Mutating a minibinder against a Nocardia ImmA/IrrE family metallo-endopeptidase

The starting design was a 75-residue minibinder that rested its first and third helices against strands and loops of the target, an ImmA/IrrE family metallo-endopeptidase from Nocardia. All structures and outcomes here were computed predictions, and real binding may differ.

Target sequence: MSEPLGYDACEHAVDLGIHVRTVPSVEPIVVWVPDIRSVIVQAELPPAEHNEAVAHGVAHAILERSWMVRRARMGRLPRIRVELAVHDLVVRRLIPVENLQEAVARFDSIELCAARLGVSVSILTHRLLNLKLSERRLIPPSRLDRLSWAGTETLPSGITCVWVEAPPASPFPWPAFRR

Starting binder: MEERMSDEQARELYRFMRRFYRRYRRYMSRREKREWRRLYRQMKRGLAAGNPEQIERVFTEFIRFLIRVHRKLRR

Predicted complex (target, then binder):
């Protein structure tokens, strides 16, 4: 019998008043549409991929009013910076530090840790490479040393999120002011 | 079926469809404009008749349309 794992993105969406809907045969896997407070996910994803996709949409919703997103809308910050922030937020929700501690204490390989956590090795690698100082103190260095991992991170290639919005709130259409 | 759109959500979608058109009509082809008008008319009818099946069908088709137009404008 396995215990419930981590973050339930659909439950979090409900708490935030975000509607999760599925649409068959959409590319991308997930779309955030703020005007109707909806995260739209590709139908028939496996449960783990479904949870990650919803988490991406919810993360976009949470970051929607952030300084970073406002700057990206004005063309003053590359959109990739927003996607990296969304990804980091998703990974931290999927793997709370307490769950990371438990997995690393129990298992000697990154594959077994990832399986215990219900995430891909790529997601776990991101988490481990981006530990805050306070978090690093919670995990024995000997356990981190035993985990054989490449130490490199890429954007999740299996999850593509598109955020589609009504006309931007920004009154700024100055192309000459871009860098 | 289970994720039925509420009346308020459907009205929000209806208003969003119009805002989307105003912003992006200058980038739409003649065919895309015709498709938008068809979807908008169908949504209007679904709301007036209180027909949830029609509203959900228009929602699905509009999301696909929205993605196609958005990708054409790309990044």
């Amino acid at each position: 019998m396995s215990e419930p794992l981590g973050y339930d993105a659909c439950e979090h969406a409900v708490d935030l008043g975000i509607h999760v809907r599925t649409v068959p045969s959409v590319e991308p896997i997930v779309v955030w549409v703020p005007d109707i407070r909806s995260v739209i996910v590709q139908a028939e994803l496996p449960p783990a991929e479904h949870n990650e996709a919803v988490a991406h949409g919810v993360a976009h919703a949470i970051l929607e009013r952030s300084w970073m997103v406002r700057r990206a809308r004005m063309g003053r910050l590359p959109r990739i910076r927003v996607e990296l922030a969304v990804h980091d937020l998703v990974v931290r929700r999927l793997i709370p530090v307490e769950n990371l501690q438990e997995a690393v204490a129990r298992f000697d390989s990154i594959e077994l840790c990832a399986a215990r956590l219900g995430v891909s090795v790529s997601i776990l690698t991101h988490r481990l490479l981006n530990l805050k100082l306070s978090e690093r103190r919670l995990i024995p260095p000997s356990r981190l040393d035993r985990l054989s991992w490449a130490g490199t991170e890429t954007l999740p290639s299996g999850i593509t999120c598109v955020w589609v919005e009504a006309p931007p709130a920004s009154p700024f259409p100055w192309p000459a002011f871009r860098r | 079926m289970e994720e039925r759109m509420s009346d308020e959500q459907a009205r929000e979608l209806y208003r969003f469809m119009r805002r989307f058109y105003r912003r992006y009509r200058r980038y739409m082809s003649r065919r895309e404009k015709r498709e938008w008008r068809r979807l908008y008319r169908q949504m209007k009818r679904g709301l007036a008749a209180g027909n949830p099946e029609q509203i959900e069908r228009v929602f699905t088709e509009f999301i696909r349309f929205l993605i196609r137009v958005h990708r054409k404008l790309r990044r």

Helix 1 reached from target His19 and Arg21, past Asp35 and Ile36, to Pro167. Helix 3 laid hydrophobic side chains on target Ile40, Val26, Pro28, Val31 and Val164. Each variant was made from the best design up to that point, called the incumbent below.

1. Gln9Phe replaced a helix 1 glutamine that hydrogen-bonded to target His19 and Arg21. The predicted verdict was a gain over the starting design, and this variant became the incumbent. The ring lay against both residues and reached target Ile36, although binder Met5 lost contact with target Arg21. A flat aromatic face probably suited these side chains better than the amide's hydrogen bonds did.

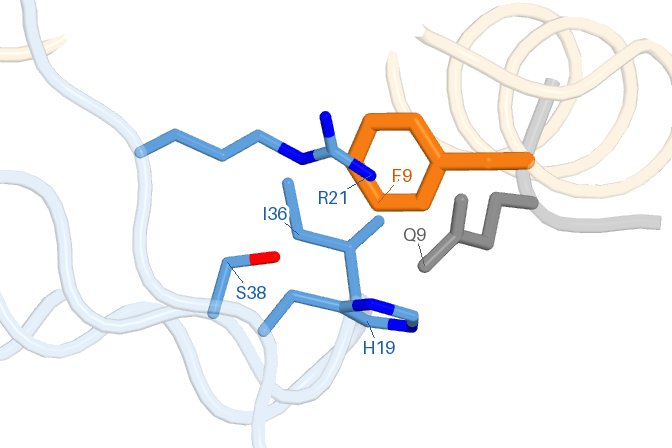
Gln9Phe, with the old side chain in gray, the new one in orange, and target His19, Arg21, Ile36 and Ser38 in blue. The close-ups each come from a single predicted structure, whose polar contacts are dashed; the text goes by what most predictions agree on, which may be fewer bonds.

2. Leu66Gln changed a helix 3 leucine that rested on target Val164. This binder was expected to bind far less avidly than the incumbent and was dropped. It could not be placed reliably on the target. A likely cause was the cost of burying a polar amide against a valine side chain, which offers no hydrogen bonds.

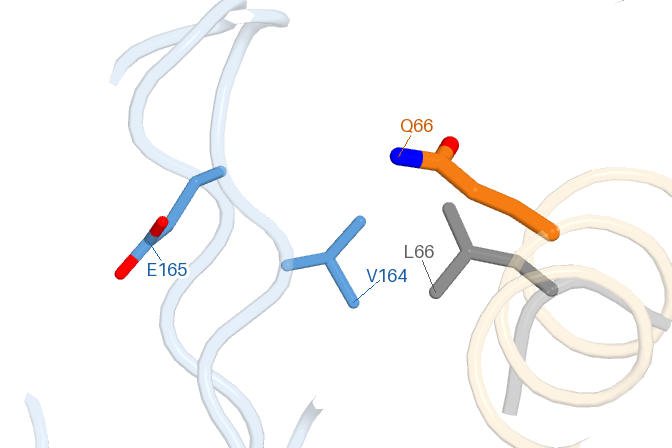
Leu66Gln beside target Val164 and Glu165.

3. Phe9Tyr added a hydroxyl to the ring on target His19, Arg21 and Ile36, while His70Gln replaced a helix 3 residue that touched target Val162 and Val164 and hydrogen-bonded to the Trp163 backbone. Predicted affinity increased, and both mutations were carried forward. Tyr9 traded the Ile36 contact for a hydrogen bond to target Ser38, whereas Gln70 only grazed the target. Target Arg21 regained binder Met5 and formed a salt bridge with binder Glu56. That fuller enclosure may have helped, but neither mutation could be credited alone.

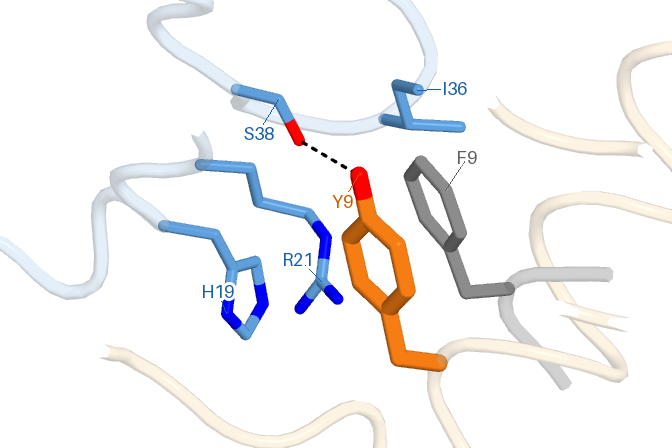
Phe9Tyr among target His19, Arg21, Ile36 and Ser38.

4. Glu3Asn, Arg23His and Leu66Met came together. Glu3, in the N-terminal loop, had hydrogen-bonded to target His19 and Arg21; Arg23, in helix 1, had paired with target Asp35 and touched Pro167; Leu66 had covered target Val164. The modelled interaction was about as strong as before, so the incumbent stayed. Asn3 kept only the backbone bond to Arg21, His23 kept only Pro167, and Met66 still covered Val164. Another hydrophobic side chain thus seemed acceptable at 66.

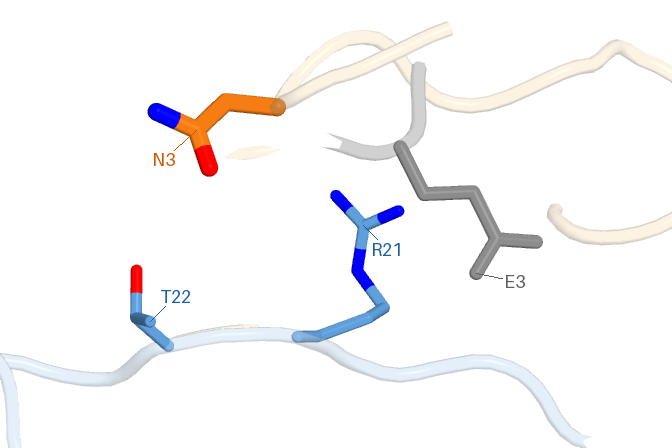
Glu3Asn near target Arg21 and Thr22, with the old binder laid onto the new pose.

5. Glu12Asp shortened a helix 1 side chain that just brushed target Ile36. The predicted grip neither tightened nor loosened appreciably, and the mutation was not kept. Asp12 made the same glancing contact with the same charge, so presumably little was at stake.

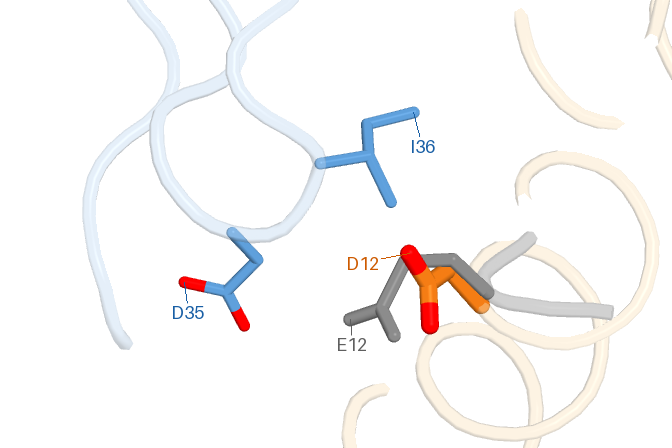
Glu12Asp next to target Asp35 and Ile36.

6. Tyr9Ser removed the ring that met target His19, Arg21 and Ser38, and Arg19Asn replaced a helix 1 salt-bridge partner of target Asp35. The binder was now predicted to bind much less readily, and the incumbent stood. Ser9 hydrogen-bonded to Arg21, but Asn19 found no steady partner. The pose shifted, bringing binder Glu12 onto target Ile36, while binder Glu3 and Glu56 lost their bonds to Arg21. Losing the ring, the charge or both could have been responsible.

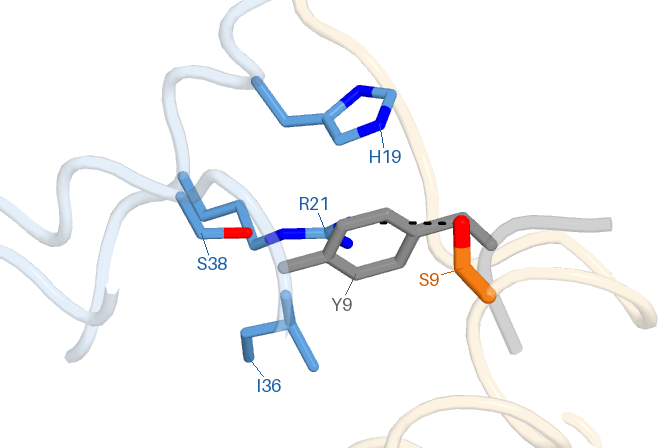
Tyr9Ser with target His19, Arg21, Ile36 and Ser38.

7. Tyr24Ala, Ile63Met and Arg75Leu were combined. Tyr24, in helix 1, had touched target Pro167 and hydrogen-bonded to the Glu165 backbone; Ile63, in helix 3, had sat on target Ile40; the terminal Arg75 had skimmed target Trp174. The computed verdict was neutral, and none was retained. Ala24 kept Pro167, Met63 added target Val23, and Leu75 settled on Trp174. Binder Phe20 also reached Pro167, and binder Arg23 left target Asp35 for Pro167 and Ala169. The new packing may have offset the lost polar bonds.

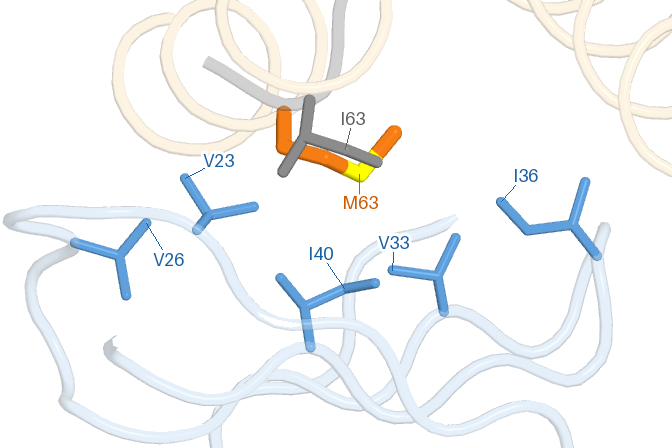
Ile63Met facing target Val23, Val26 and Ile40.

8. Tyr9Trp enlarged the ring lying on target His19 and Arg21 and bonded to Ser38. This binder was expected to bind far less avidly than the incumbent, so tyrosine stayed. Trp9 kept all three partners and added target Ile36, but the pose moved and binder Met5 and Glu56 both lost Arg21. The bulkier indole apparently fitted only at its neighbours' expense.

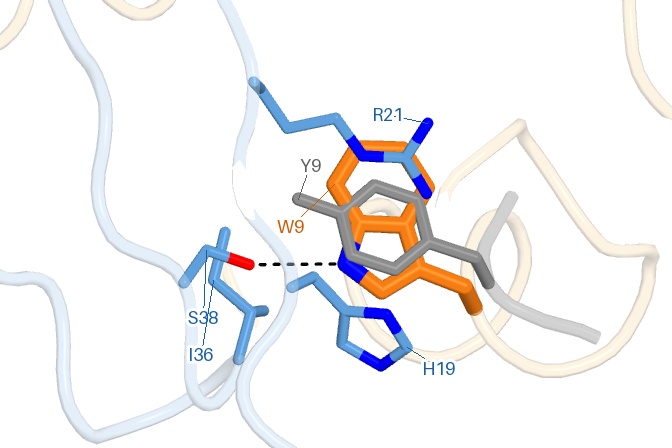
Tyr9Trp against target His19, Arg21, Ile36 and Ser38.

9. Phe59Ile and Leu73Trp altered helix 3, where Phe59 had spanned target Arg21, Val23 and Ile40, and Leu73 had hardly reached target Trp174. Predicted affinity decreased sharply, and the pair was discarded. No dependable pose emerged. Isoleucine may have underfilled the ring's space, or tryptophan may have crowded the target loop.

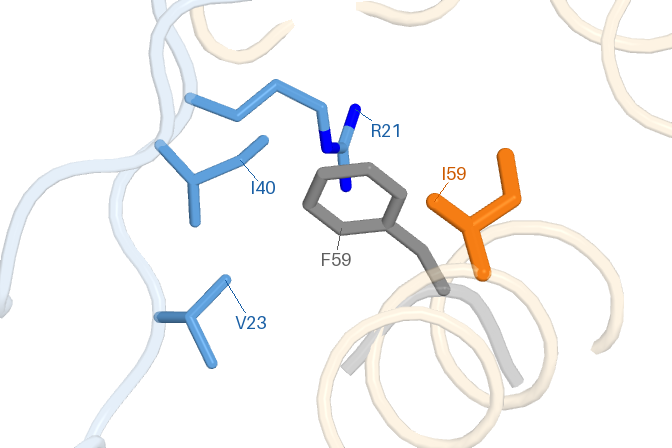
Phe59Ile with target Arg21, Val23 and Ile40.

10. Tyr9Glu put an acid in place of the ring at target His19, Arg21 and Ser38, and Gln70Asn shortened a residue lightly touching target Trp163, Val164 and Glu165. The modelled interaction was badly undermined, and neither was kept. Glu9 hydrogen-bonded to His19 and formed a salt bridge with Arg21, while Asn70 stayed marginal. However, binder Glu3, Met5 and Glu56 all lost their hold on Arg21, suggesting that one new charge pair was a poor exchange for that network.

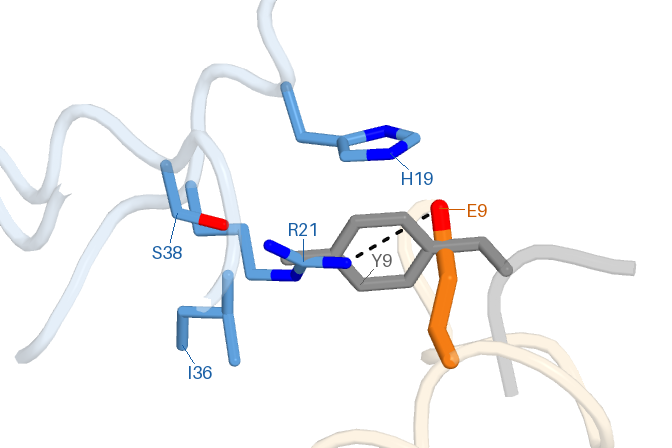
Tyr9Glu beside target His19, Arg21, Ile36 and Ser38.

11. Leu13Asp, Phe59Tyr and Arg64Val involved both contacting helices. Leu13 had grazed target Ile36, Phe59 had covered target Arg21, Val23 and Ile40, and Arg64 had hydrogen-bonded to the backbone of target Pro24. The predicted grip loosened greatly, leaving the incumbent in place. Without a trustworthy pose the cause remained open, though a charge or hydroxyl near hydrophobic surface was a plausible liability.

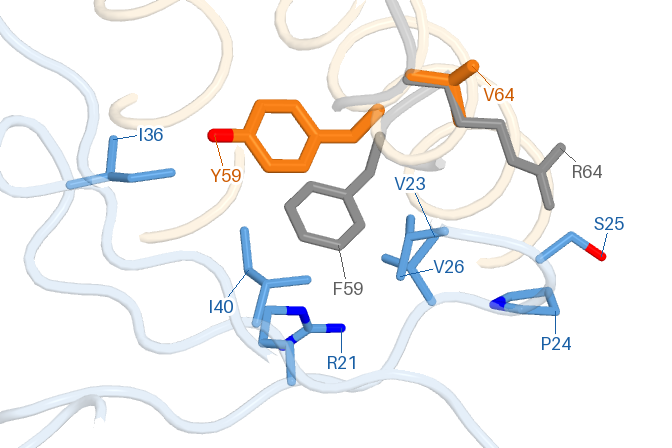
Phe59Tyr and Arg64Val near target Arg21, Val23, Pro24 and Ile40, with the variant laid onto the earlier design's pose.

12. Tyr9Ile swapped the ring at target His19, Arg21 and Ser38 for a branched aliphatic group. The binder was predicted to bind far less readily, and the mutation was rejected. No reliable placement was found. Hydrophobicity alone seemed insufficient here, perhaps because isoleucine lacks a ring's flat face and reach.

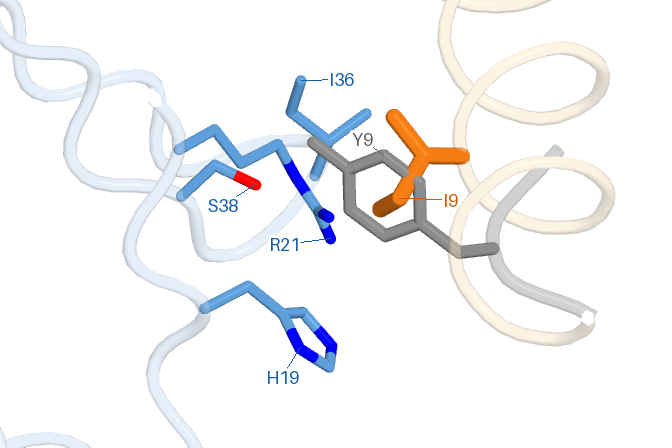
Tyr9Ile among target His19, Arg21, Ile36 and Ser38.

13. Glu2Gln, Arg64Tyr and Arg74His changed both terminal loops and helix 3. Glu2 had lacked a steady partner, Arg64 had bonded to the target Pro24 backbone, and Arg74 had sat near the like charge of target Arg79. The predicted verdict was a gain, and all three entered the incumbent. Gln2 lay against target Arg21 and Thr22, hydrogen-bonding to the latter's backbone and side chain. Tyr64 kept the Pro24 bond and added packing with target Val23 and Val26, while His74 only brushed Arg79 and nearby loop residues. New hydrogen bonds, extra burial and reduced repulsion could each have contributed.

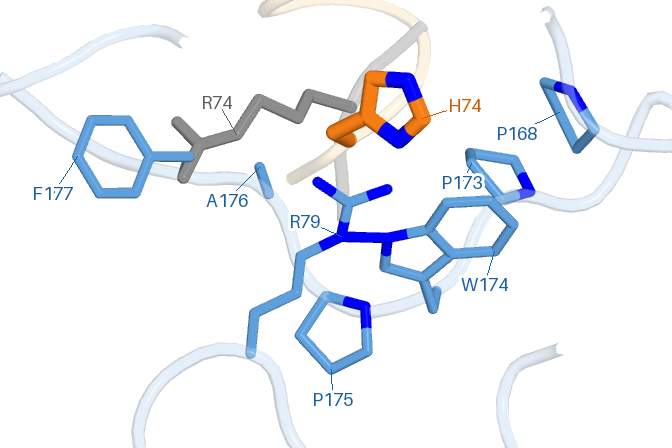
Arg74His near target Arg79, Pro168, Pro175 and Phe177.

14. Tyr9Phe removed the hydroxyl bonded to target Ser38, and Ile67Val trimmed a helix 3 residue on target Pro28 and Val31. This binder was expected to bind about as avidly as the incumbent, which was retained. Phe9 held target His19 and Arg21 and regained Ile36, and Val67 kept both partners. The ring therefore seemed to matter more than its hydroxyl.

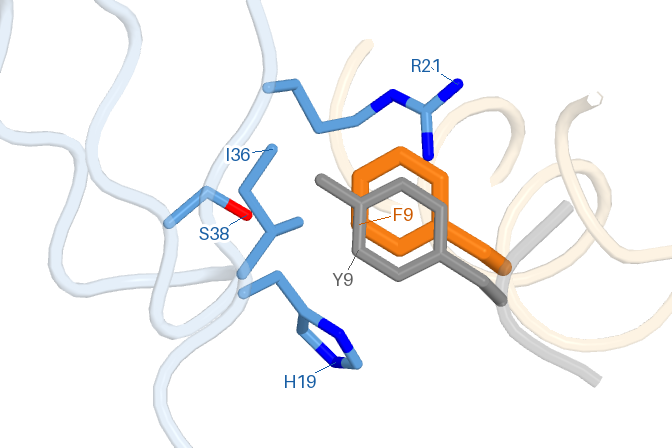
Tyr9Phe with target His19, Arg21, Ile36 and Ser38.

15. Met28Phe, Ile67Val and Arg71His changed a loop residue with no steady contact, the isoleucine on target Pro28 and Val31, and the helix 3 salt-bridge partner of target Glu27. Predicted affinity was roughly maintained, and the incumbent stayed. In a shifted pose, Val67 touched only Pro28, and neither Phe28 nor His71 engaged the target steadily. The Glu27 bridge appeared dispensable, as solvent-exposed charge pairs often are.

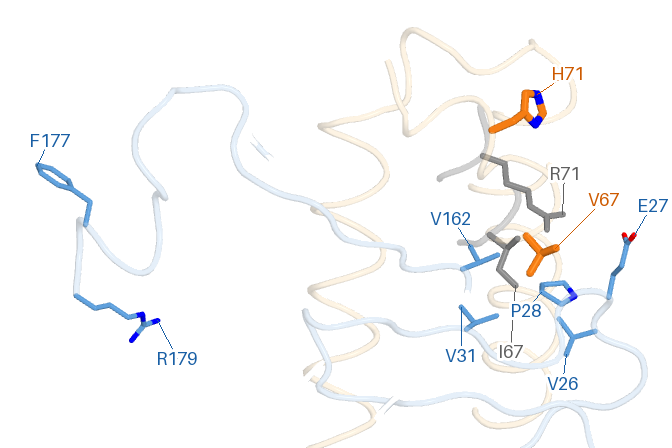
Ile67Val and Arg71His beside target Glu27, Pro28 and Val31.

16. Leu73Val shortened a helix 3 residue with no lasting target contact in the incumbent. The modelled interaction was essentially undisturbed, and leucine was kept. Val73 had no steady partner either, which probably explained the indifference.

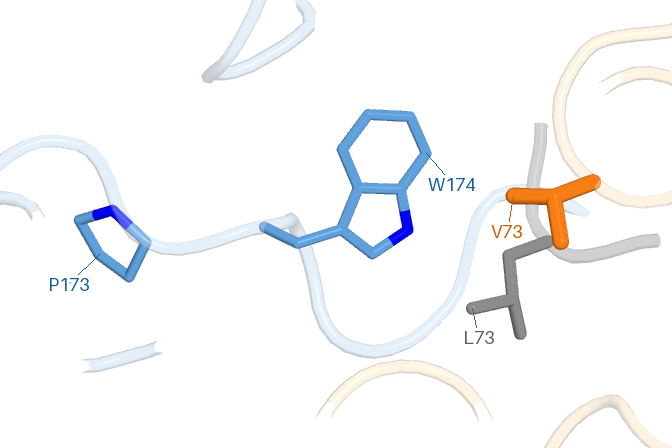
Leu73Val near target Pro173 and Trp174.

17. Tyr21Phe, in helix 1, was paired with Leu73Val; neither old residue had touched the target consistently. The predicted grip was about as tight as the incumbent's, so the pair was not adopted. Phe21 remained unengaged, while Val73 now met target Pro168, apparently too peripheral a contact to matter.

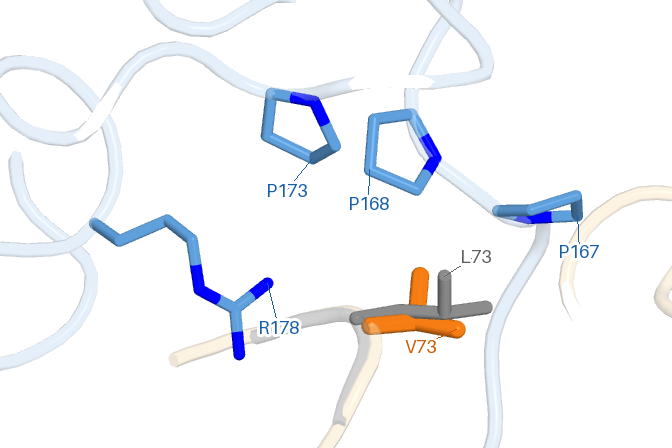
Leu73Val with target Pro167, Pro168, Pro173 and Arg178.

The best design overall was variant 13, carrying Glu2Gln, Gln9Tyr, Arg64Tyr, His70Gln and Arg74His relative to the start. It was predicted to bind far better than the starting design, with a confidently modelled interface.

Final binder: MQERMSDEYARELYRFMRRFYRRYRRYMSRREKREWRRLYRQMKRGLAAGNPEQIERVFTEFIYFLIRVQRKLHR

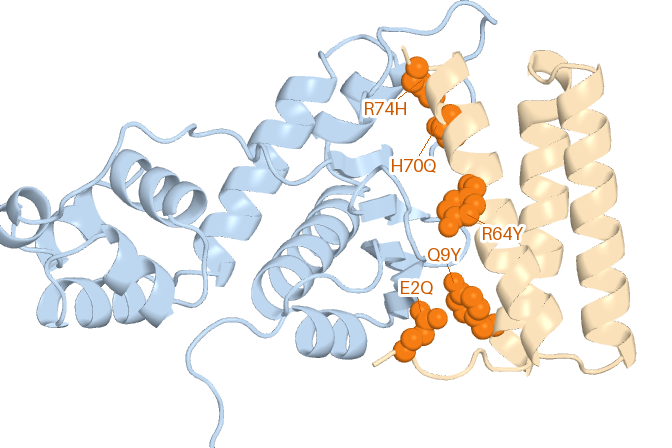
The final complex, with the target in pale blue, the binder in pale orange and the side chains that differ from the start as orange spheres.

The predictions favored a binder that surrounded target Arg21, using Tyr or Phe at position 9 alongside Gln2, Met5, Glu56 and Phe59. They also favored a hydrophobic helix 3 face: Phe59 and Ile63 over target Val23 and Ile40, Leu66 on Val164, and Ile67 on Pro28 and Val31. Met at 63 or 66 and Val at 67 were tolerated in combinations. A hydrogen-bonding Gln2, an aromatic Tyr64 and a largely neutral His74 near target Arg79 were favored as a set. Binder Phe16, on target Val33, Asp35 and Ile36, was never varied, while the salt bridges from binder Arg23 and Arg71 seemed optional.

The clearest things to avoid, by prediction, were Trp or Ile at 9 and polar Gln at 66. Ser or Glu at 9 and replacements of Phe59 also fared badly, though only ever in company with other mutations. Extra contacts at one position were not favored when they came with the loss of the binder's other contacts to target Arg21.